The target was a ribosome hibernation-promoting factor of the HPF/YfiA family, from Betaproteobacteria.

Target sequence: MMQLDIQTNGFSITEGIRHYTTQRMQFALDRNDGQIIHARVSLADINGPRGGIDKRCQINLALVGQNNIVIEDTEADLYVAIDRASGRCERTLVRRLERLRQHSHDSATIKLADEE

Starting nanobody, numbered sequentially along its chain: EVQLVESGGGLVQAGGSLRLSCAASGSISAIDGMGWYRQAPGKQRVVVASIYFYGRIKYSNSVKGRFTISRDNAKNTVYLQMNSLKPEDTAVYYCWLLLPSDDKYWGQGTQVTVSS

Computed backbone of the complex, before any changes:
Amino acid sequence: MMQLDIQTNGFSITEGIRHYTTQRMQFALDRNDGQIIHARVSLADINGPRGGIDKRCQINLALVGQNNIVIEDTEADLYVAIDRASGRCERTLVRRLERLRQHSHDSATIKLADEE
Amino acid sequence: EVQLVESGGGLVQAGGSLRLSCAASGSISAIDGMGWYRQAPGKQRVVVASIYFYGRIKYSNSVKGRFTISRDNAKNTVYLQMNSLKPEDTAVYYCWLLLPSDDKYWGQGTQVTVSS
């Protein structure tokens, strides 16, 4: 299980929000937690009590040996923002890891040929 | 800037032990965590052990019970005691450091080779 920090800006975090965010992040990332040093989720209510598309979820993943993944999603509903950001985060992580496997395999072959 | 220097790698027979050290230097005001990851030829980078400030120690399942991570807070140094080494532990081991900003650093790596 990865190290996860959840922060809020513009409202107080509830136990419901904390639990939901934790479950969604675990569901999204637990299969690849060996690649993750730390995950930070920042939740914000941009416009306060007014309605609209104003709930932001930002996810910052610190990965081993590579640049962080940063995902941001803004929605009218905070839970929707969490769902969509965590889903995008998972897909981005999987895609990056698949590219690294291909490049590591291909690059190792090319490197060996070029080392003459 | 932050610099990490690993030491303690080498060649060892299966069943043997090694102790890795990693010293952090440079402009460091606070540290959120330190740890180790490794990469074997043709394999993905994977977290081996993590130690987070005032908190959690985490091990990958493949090393749990055999490896012990520790930290000297005064020296910004992390150690990895590796016991009961197996050929599958052969890899380059990298120290990493996580800052409160989610910025991270890693060293040049130190080779650990475990012969049968």

All structures and binding outcomes here were computed from models of the nanobody with its target, not measured.

## Design 1: Tyr52Phe

Tyr52, in the nanobody's CDR2, rested against target Gln3 and hydrogen-bonded to the backbone of target Ile37. Replacing it with phenylalanine left predicted binding essentially unchanged. The ring still met Gln3, but the hydrogen bond disappeared, as did the contact between nanobody Leu98 and Ile37. The hydroxyl apparently contributed little, and the starting sequence remained the template for further substitutions.

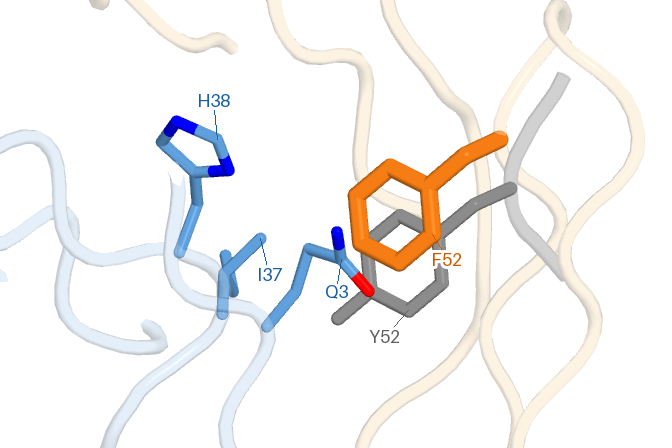
Tyr52Phe beside target Gln3, Ile37 and His38, with the old side chain in gray, the new one in orange and target residues in blue. Dashes in these pictures mark polar contacts in a single prediction; a bond that most other predictions lack is treated as absent in the text.

## Design 2: Arg56Trp

Arg56, also in CDR2, donated a hydrogen bond to the backbone of target Met1. Tryptophan here was disfavored by the calculation and was not kept. It lost that bond and only grazed target Gln3, suggesting that a large, rigid ring found no useful surface at this end of the target chain.

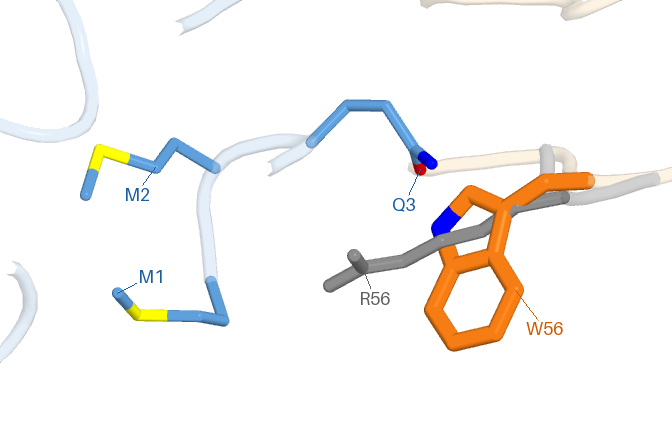
Arg56Trp near target Met1, Met2 and Gln3.

## Design 3: Trp96Gln

Trp96, at the base of CDR3, lay against Ile37 on a target strand. The change to glutamine was predicted to impair binding severely, and no reliable binding arrangement emerged. A smaller, polar side chain probably could not replace the broad indole surface covering the hydrophobic isoleucine. The template kept Trp96.

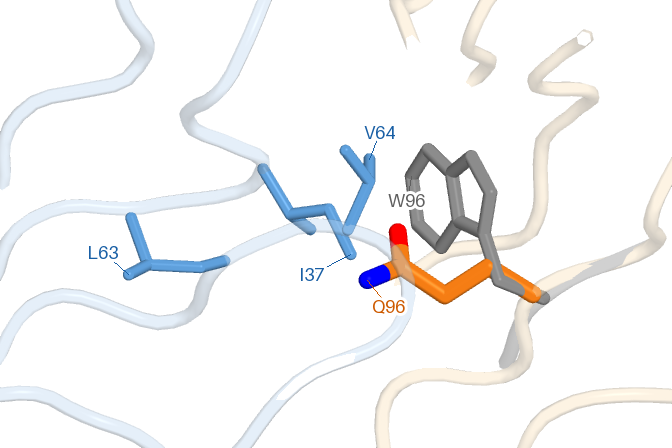
Trp96Gln, overlaid on the earlier design's pose, with target Ile37, Leu63 and Val64.

## Design 4: Tyr52Arg

This substitution put a positive charge in place of the ring that touched target Gln3 and bonded to the Ile37 backbone. It came out behind the template in the prediction and was dropped.

Arginine still reached Gln3 and formed a hydrogen bond to target His38. However, nanobody Lys58 lost its salt bridge to target Asp33, and nanobody Asp32 sat close to the like-charged target Asp5. Since phenylalanine had managed without the backbone bond, these neighboring disturbances or the missing ring were likelier causes.

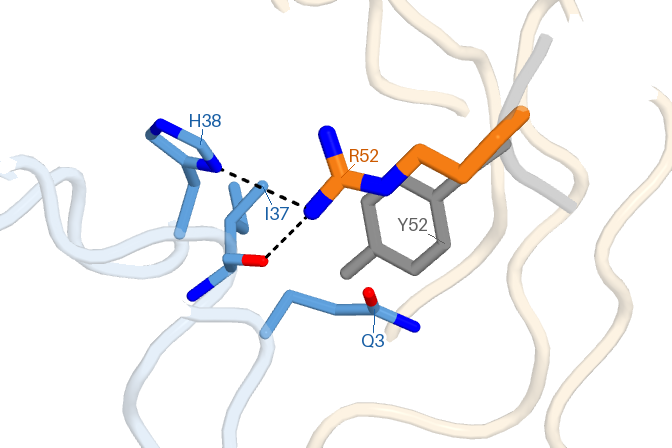
Tyr52Arg with target Gln3, Ile37 and His38.

## Design 5: Asp102Phe

Asp102, in CDR3, formed a salt bridge with target Arg40, leaned on that residue and target Asn60, and made a backbone hydrogen bond to target Asn68. Phenylalanine in its place was predicted to strengthen binding, and this design became the template.

The ring spread across target His38, Arg40, Asn60 and Ala62, with the backbone bond intact. Nanobody Asp32 traded its own Arg40 salt bridge for a hydrogen bond to His38, while nanobody Leu98 gained contact with Ala62 and Lys58 with target Met1. Even polar side chains offer flat faces and carbon stems for packing, and covering these seemed to be worth more than pairing charges.

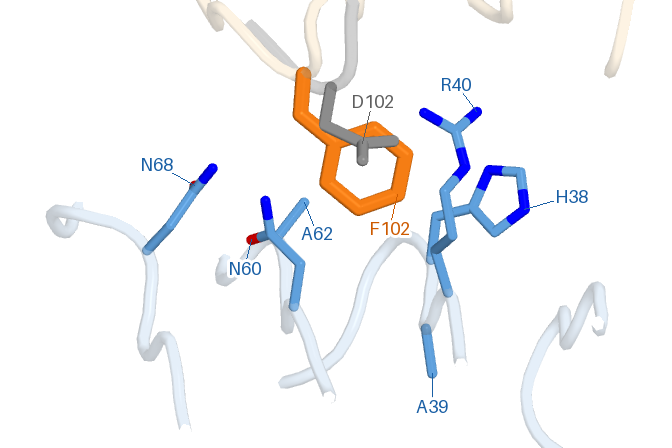
Asp102Phe among target His38, Arg40, Asn60, Ala62 and Asn68.

## Design 6: Phe102Ser

Serine replaced the ring that now covered target His38, Arg40, Asn60 and Ala62. The substitution was predicted to diminish binding, so Phe102 stayed. Serine hydrogen-bonded to Arg40 and kept the backbone bond to target Asn68, but the packing vanished. Nanobody Asp32, Lys58 and Leu98 also lost their respective links to target His38, Asp33 and Ala62. A small polar group apparently could not make up for the uncovered surface.

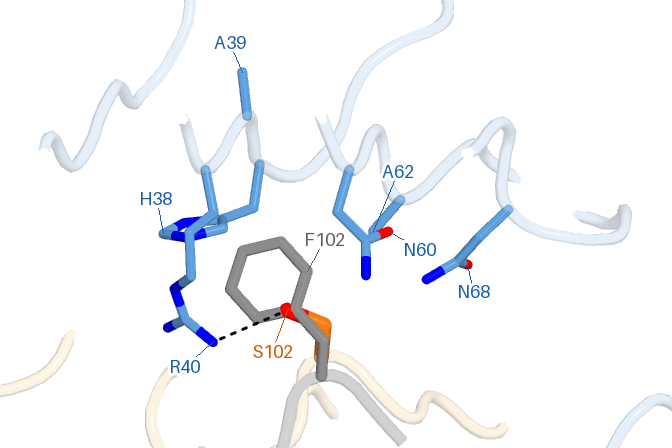
Phe102Ser facing target His38, Arg40, Asn60 and Ala62.

## Design 7: Lys104Pro

Lys104, in CDR3, ran along target Ala62 and Leu63 and hydrogen-bonded to Asn68 and the Gln66 backbone. With proline there, the prediction was about level with the template, which was retained.

Proline touched only Asn68. Nanobody Asp32 switched from target His38 back to Arg40, and the contacts of nanobody Lys58 with target Met1 and of Leu98 with Ala62 lapsed. The lysine's interactions may have been worth little, or a stiffer loop may have offset their loss.

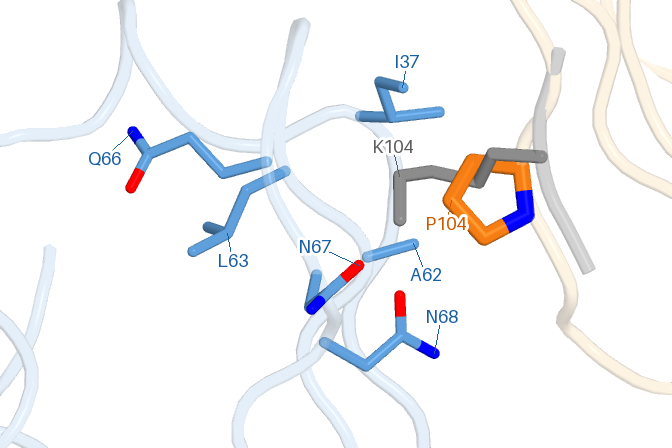
Lys104Pro beside target Ala62, Leu63, Gln66 and Asn68.

## Design 8: Lys58Tyr

Lys58, in CDR2, touched target Met1, hydrogen-bonded to its backbone and formed a salt bridge with target Asp33. The calculation disfavored tyrosine here, and the lysine was kept. The ring merely brushed Met1, while nanobody Asp32 and Leu98 lost their contacts with target His38 and Ala62, respectively, although nanobody Lys104 reached target Ile37. A flexible chain ending in an amine probably suited this polar spot better than a ring.

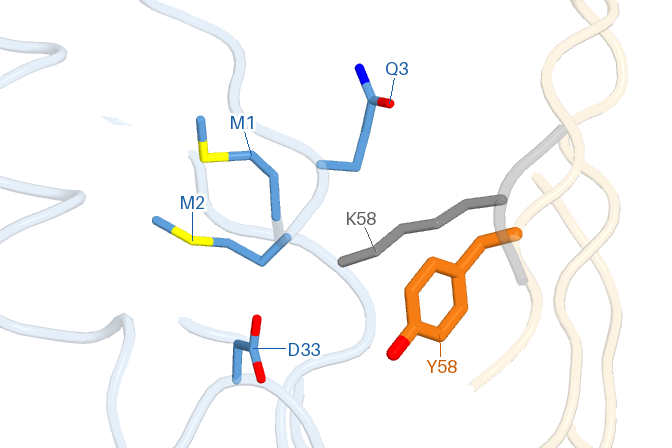
Lys58Tyr with target Met1, Gln3 and Asp33.

## Design 9: Asp32Asn

Asp32, in CDR1, was hydrogen-bonded to target His38. Exchanging it for the similarly sized asparagine was predicted to improve binding, and the substitution was carried forward.

The His38 bond persisted, while nanobody Lys58 lost its packing against target Met1 and its salt bridge to Asp33, so the contacts did not explain the gain. With no salt bridge to target Arg40 in the template, a neutral amide may have made the same hydrogen bond at a lower cost in shedding water.

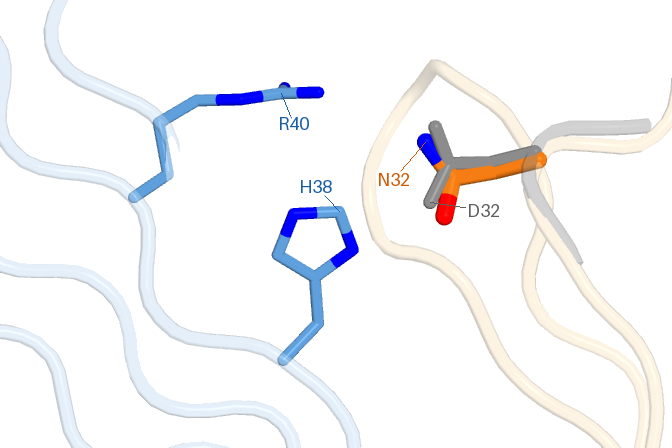
Asp32Asn next to target His38 and Arg40.

## Design 10: Pro100Met + Lys104Pro

Both substitutions lay in CDR3. Pro100 made a backbone hydrogen bond to target Arg40, while Lys104 still contacted target Ala62, Leu63, Gln66 and Asn68. The pair came out ahead in the prediction and became the new template.

Met100 preserved the backbone bond, Pro104 settled against Asn68, and nanobody Leu98 gained contact with target Ile37. Moving the proline along the loop may have helped CDR3 fit the target. Lys104Pro had been neutral on an earlier template, but Pro100Met was never tried alone, so neither could be given sole credit.

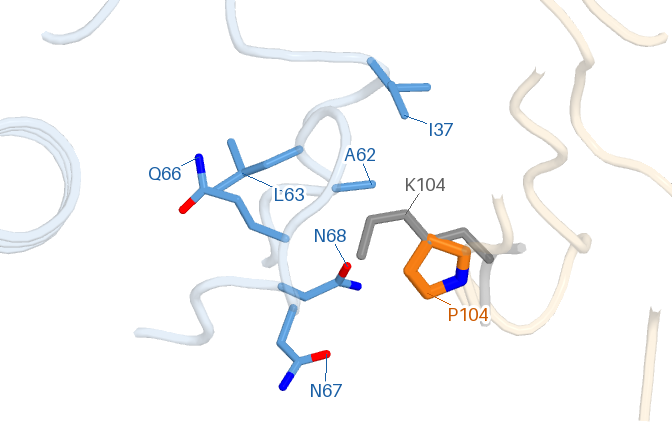
Lys104Pro, one substitution of the pair, with target Ala62, Leu63, Gln66 and Asn68.

## Design 11: Tyr52Phe + Phe102Trp

Tyr52 contacted target Gln3 and the Ile37 backbone, and Phe102 covered target His38, Arg40, Asn60 and Ala62. Changing both was predicted to weaken binding, and neither substitution was adopted.

Phe52 lost the Ile37 bond but touched Gln3 and His38, while Trp102 extended its coverage to target Ala39 and Leu61. Nanobody Met100 lost its backbone bond to Arg40, and Leu98 left Ile37. The larger ring may have crowded the loop. Tyr52Phe had been neutral earlier, though this pairing did not isolate the tryptophan's effect.

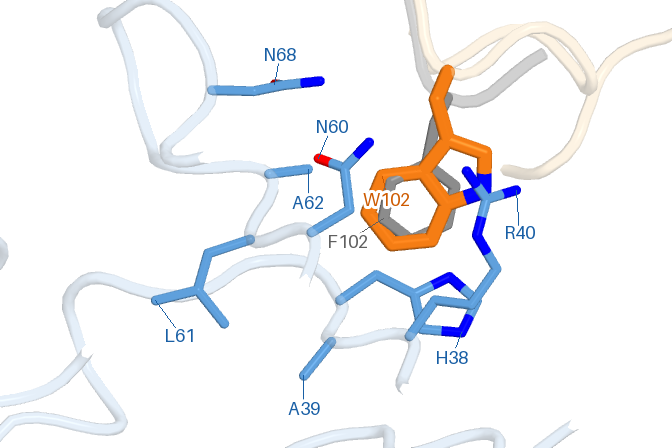
Phe102Trp, one substitution of the pair, against target His38, Ala39, Arg40, Asn60, Leu61 and Ala62.

## Design 12: Lys58Phe

In the current template, Lys58 retained just its hydrogen bond to the backbone of target Met1. Phenylalanine was strongly disfavored by the calculation and was discarded. It made no lasting target contact, the nanobody shifted position, and its Asn32 lost the bond to target His38. Together with the tyrosine result, this suggested that the lysine helped position the nanobody in a way aromatic rings could not.

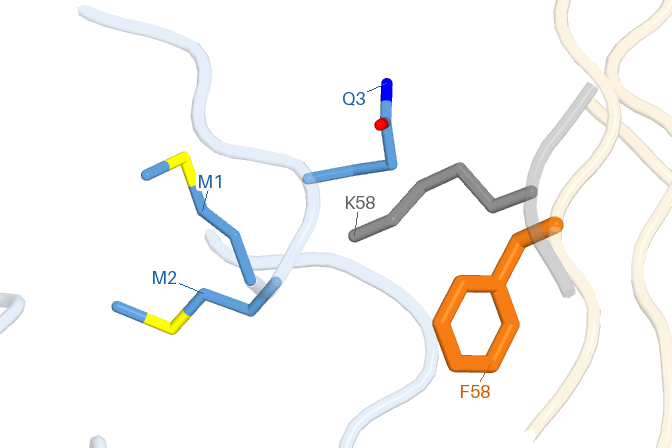
Lys58Phe near target Met1, Met2 and Gln3.

## Design 13: Arg56Leu

Arg56 by now hydrogen-bonded to target Gln3. Substituting leucine made no appreciable difference to predicted binding, and the template stood. Leucine hardly reached Gln3, so the arginine's hydrogen bond appeared dispensable. The earlier setback with tryptophan therefore more likely reflected its bulk or shape than a lost bond.

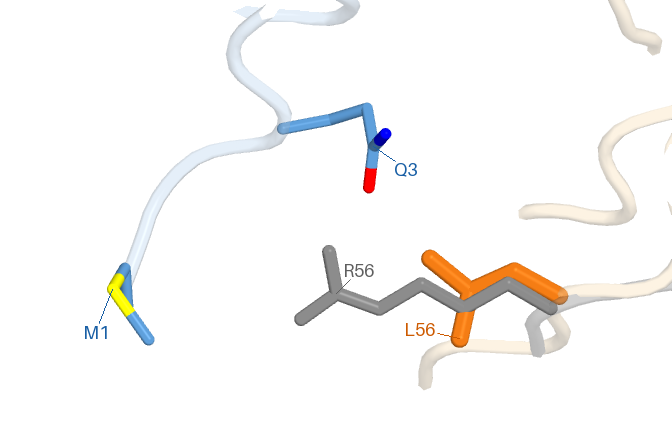
Arg56Leu with target Met1 and Gln3.

## Design 14: Leu98Ser

Leu98, in CDR3, nestled against target Ile37, His38 and Ala62. Serine was predicted to diminish binding sharply, and the modeling yielded no trustworthy complex. Shrinking the side chain to a small hydroxyl-bearing group probably left a gap in the hydrophobic center of the interface. Leu98 was retained.

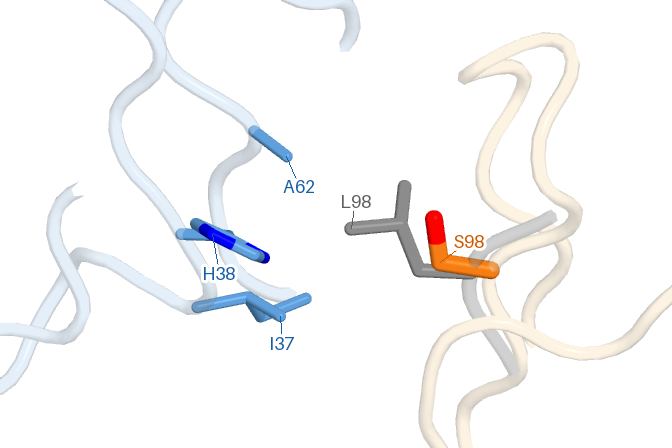
Leu98Ser, overlaid on the earlier design's pose, with target Ile37, His38 and Ala62.

## Design 15: Trp96Ile

Isoleucine replaced the indole that lay on target Ile37, keeping the position hydrophobic. This design came out far behind in the prediction and was set aside. As with glutamine, no dependable pose was found. Hydrophobicity alone seemed insufficient: tryptophan's size and flat shape probably mattered, either for covering Ile37 or for supporting the CDR3 loop.

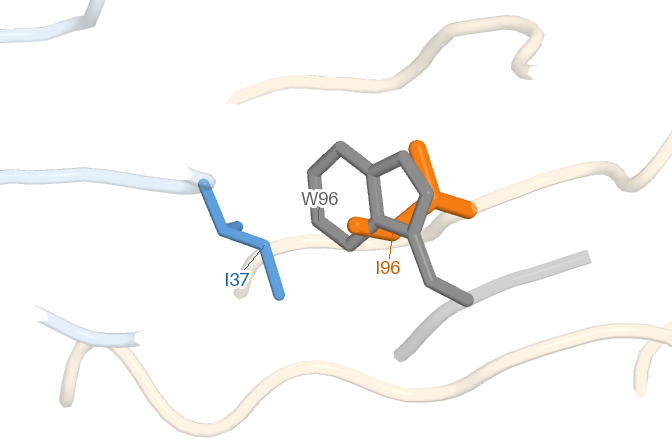
Trp96Ile beside target Ile37.

## Design 16: Pro104Tyr

Pro104 touched only target Asn68. Tyrosine at this position was predicted to impair binding, so the proline remained.

The new ring reached target Ile37, Ala62 and Leu63 and hydrogen-bonded to the Leu63 and Gly65 backbones. Despite further gains elsewhere, nanobody Asn32, Val47 and Leu98 lost their respective contacts with target His38, Gly34 and Ile37. Tyrosine may have competed with Leu98 for Ile37, so that a richer local contact came at the expense of the overall fit.

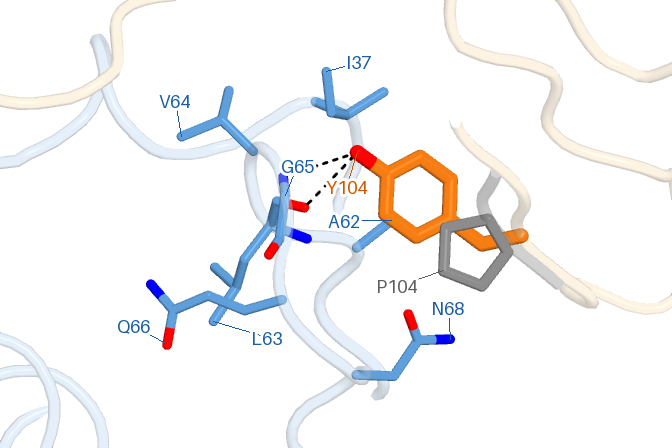
Pro104Tyr among target Ile37, Ala62, Leu63, Gly65 and Asn68.

## Design 17: Phe102Arg

Arginine took the place of the ring spanning target His38, Arg40, Asn60 and Ala62. The calculation disfavored it heavily, leaving the template unchanged. Arginine hydrogen-bonded to the side chains and backbones of His38 and Asn60, but it lost Ala62 and brought a positive charge close to Arg40. Nanobody Asn32 and Met100 also lost their bonds to His38 and Arg40, respectively. Charge repulsion probably outweighed the new hydrogen bonds.

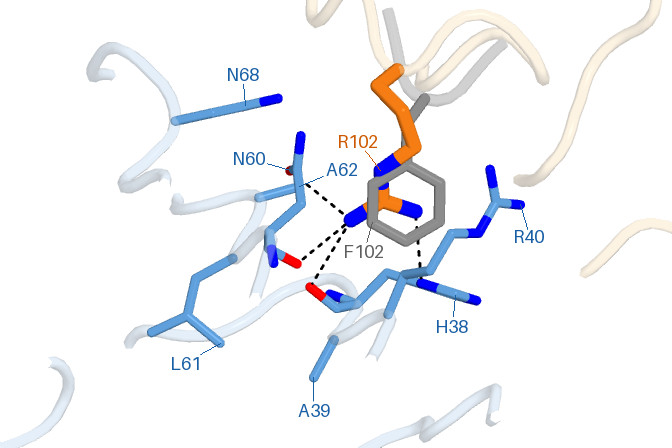
Phe102Arg with target His38, Arg40, Asn60 and Ala62.

## Design 18: Phe102Leu

Leucine offered a smaller, nonaromatic side chain where Phe102 covered target His38, Arg40, Asn60 and Ala62. Predicted binding was about the same, and the template kept phenylalanine. Leucine preserved the backbone bond to target Asn68 and all the packing except that on Ala62, while nanobody Pro104 drew away from Asn68. The site seemed to need moderate hydrophobic bulk rather than aromaticity itself.

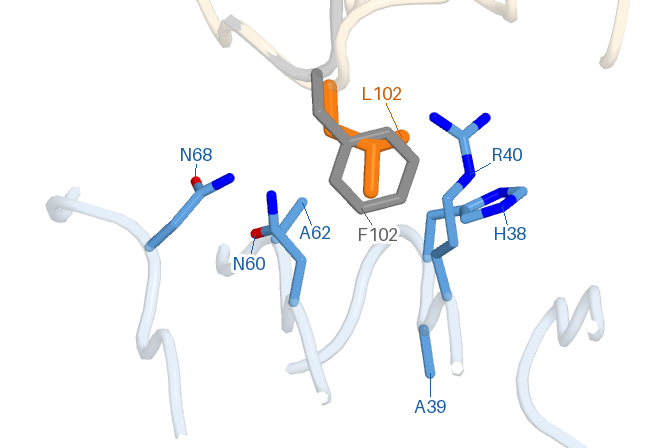
Phe102Leu against target His38, Arg40, Asn60 and Ala62.

## What the predictions favored

The best design overall was design 10, carrying Asp32Asn + Pro100Met + Asp102Phe + Lys104Pro. It was predicted to bind far better than the starting nanobody, with a confidently modeled interface.

Final sequence: EVQLVESGGGLVQAGGSLRLSCAASGSISAINGMGWYRQAPGKQRVVVASIYFYGRIKYSNSVKGRFTISRDNAKNTVYLQMNSLKPEDTAVYYCWLLLMSFDPYWGQGTQVTVSS

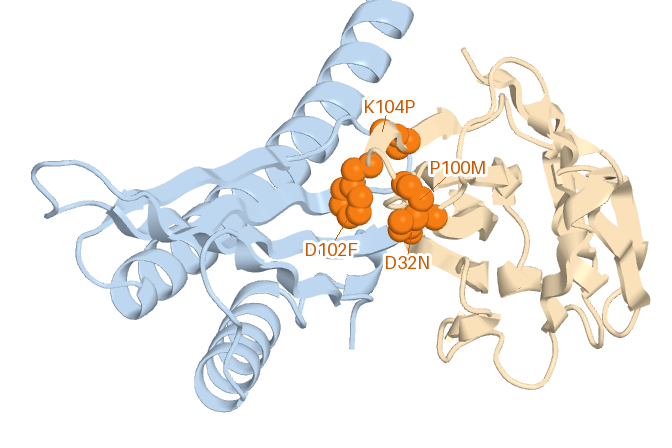
The whole final complex, with the target in pale blue, the nanobody in pale orange and side chains that differ from the start as orange spheres.

The predictions favored hydrophobic coverage of the target's strands around Ile37, His38 and Ala62, supplied by nanobody Trp96 and Leu98; every replacement tried at either position was very costly. Position 102 did best with phenylalanine or leucine over target His38, Arg40 and Asn60, while aspartate, serine and especially arginine fared worse. Methionine at 100 with proline at 104 was favored as a pair.

Around this center, the calculations preferred neutral asparagine at 32, bonded to target His38, and lysine at 58, reaching the target Met1 backbone. Position 52 accepted tyrosine or phenylalanine, and 56 accepted arginine or leucine. Framework residues Tyr37, Gln44, Arg45, Val47 and Trp106 contacted target Gly34, Gln35, Val64 to Gln66 and Arg101 between them, but were never varied.

The changes to avoid, according to the predictions, were shrinking residues 96 or 98, placing a positive charge at 52 or beside target Arg40, and introducing aromatic rings at 56, 58 or 104, even where a ring added contacts of its own.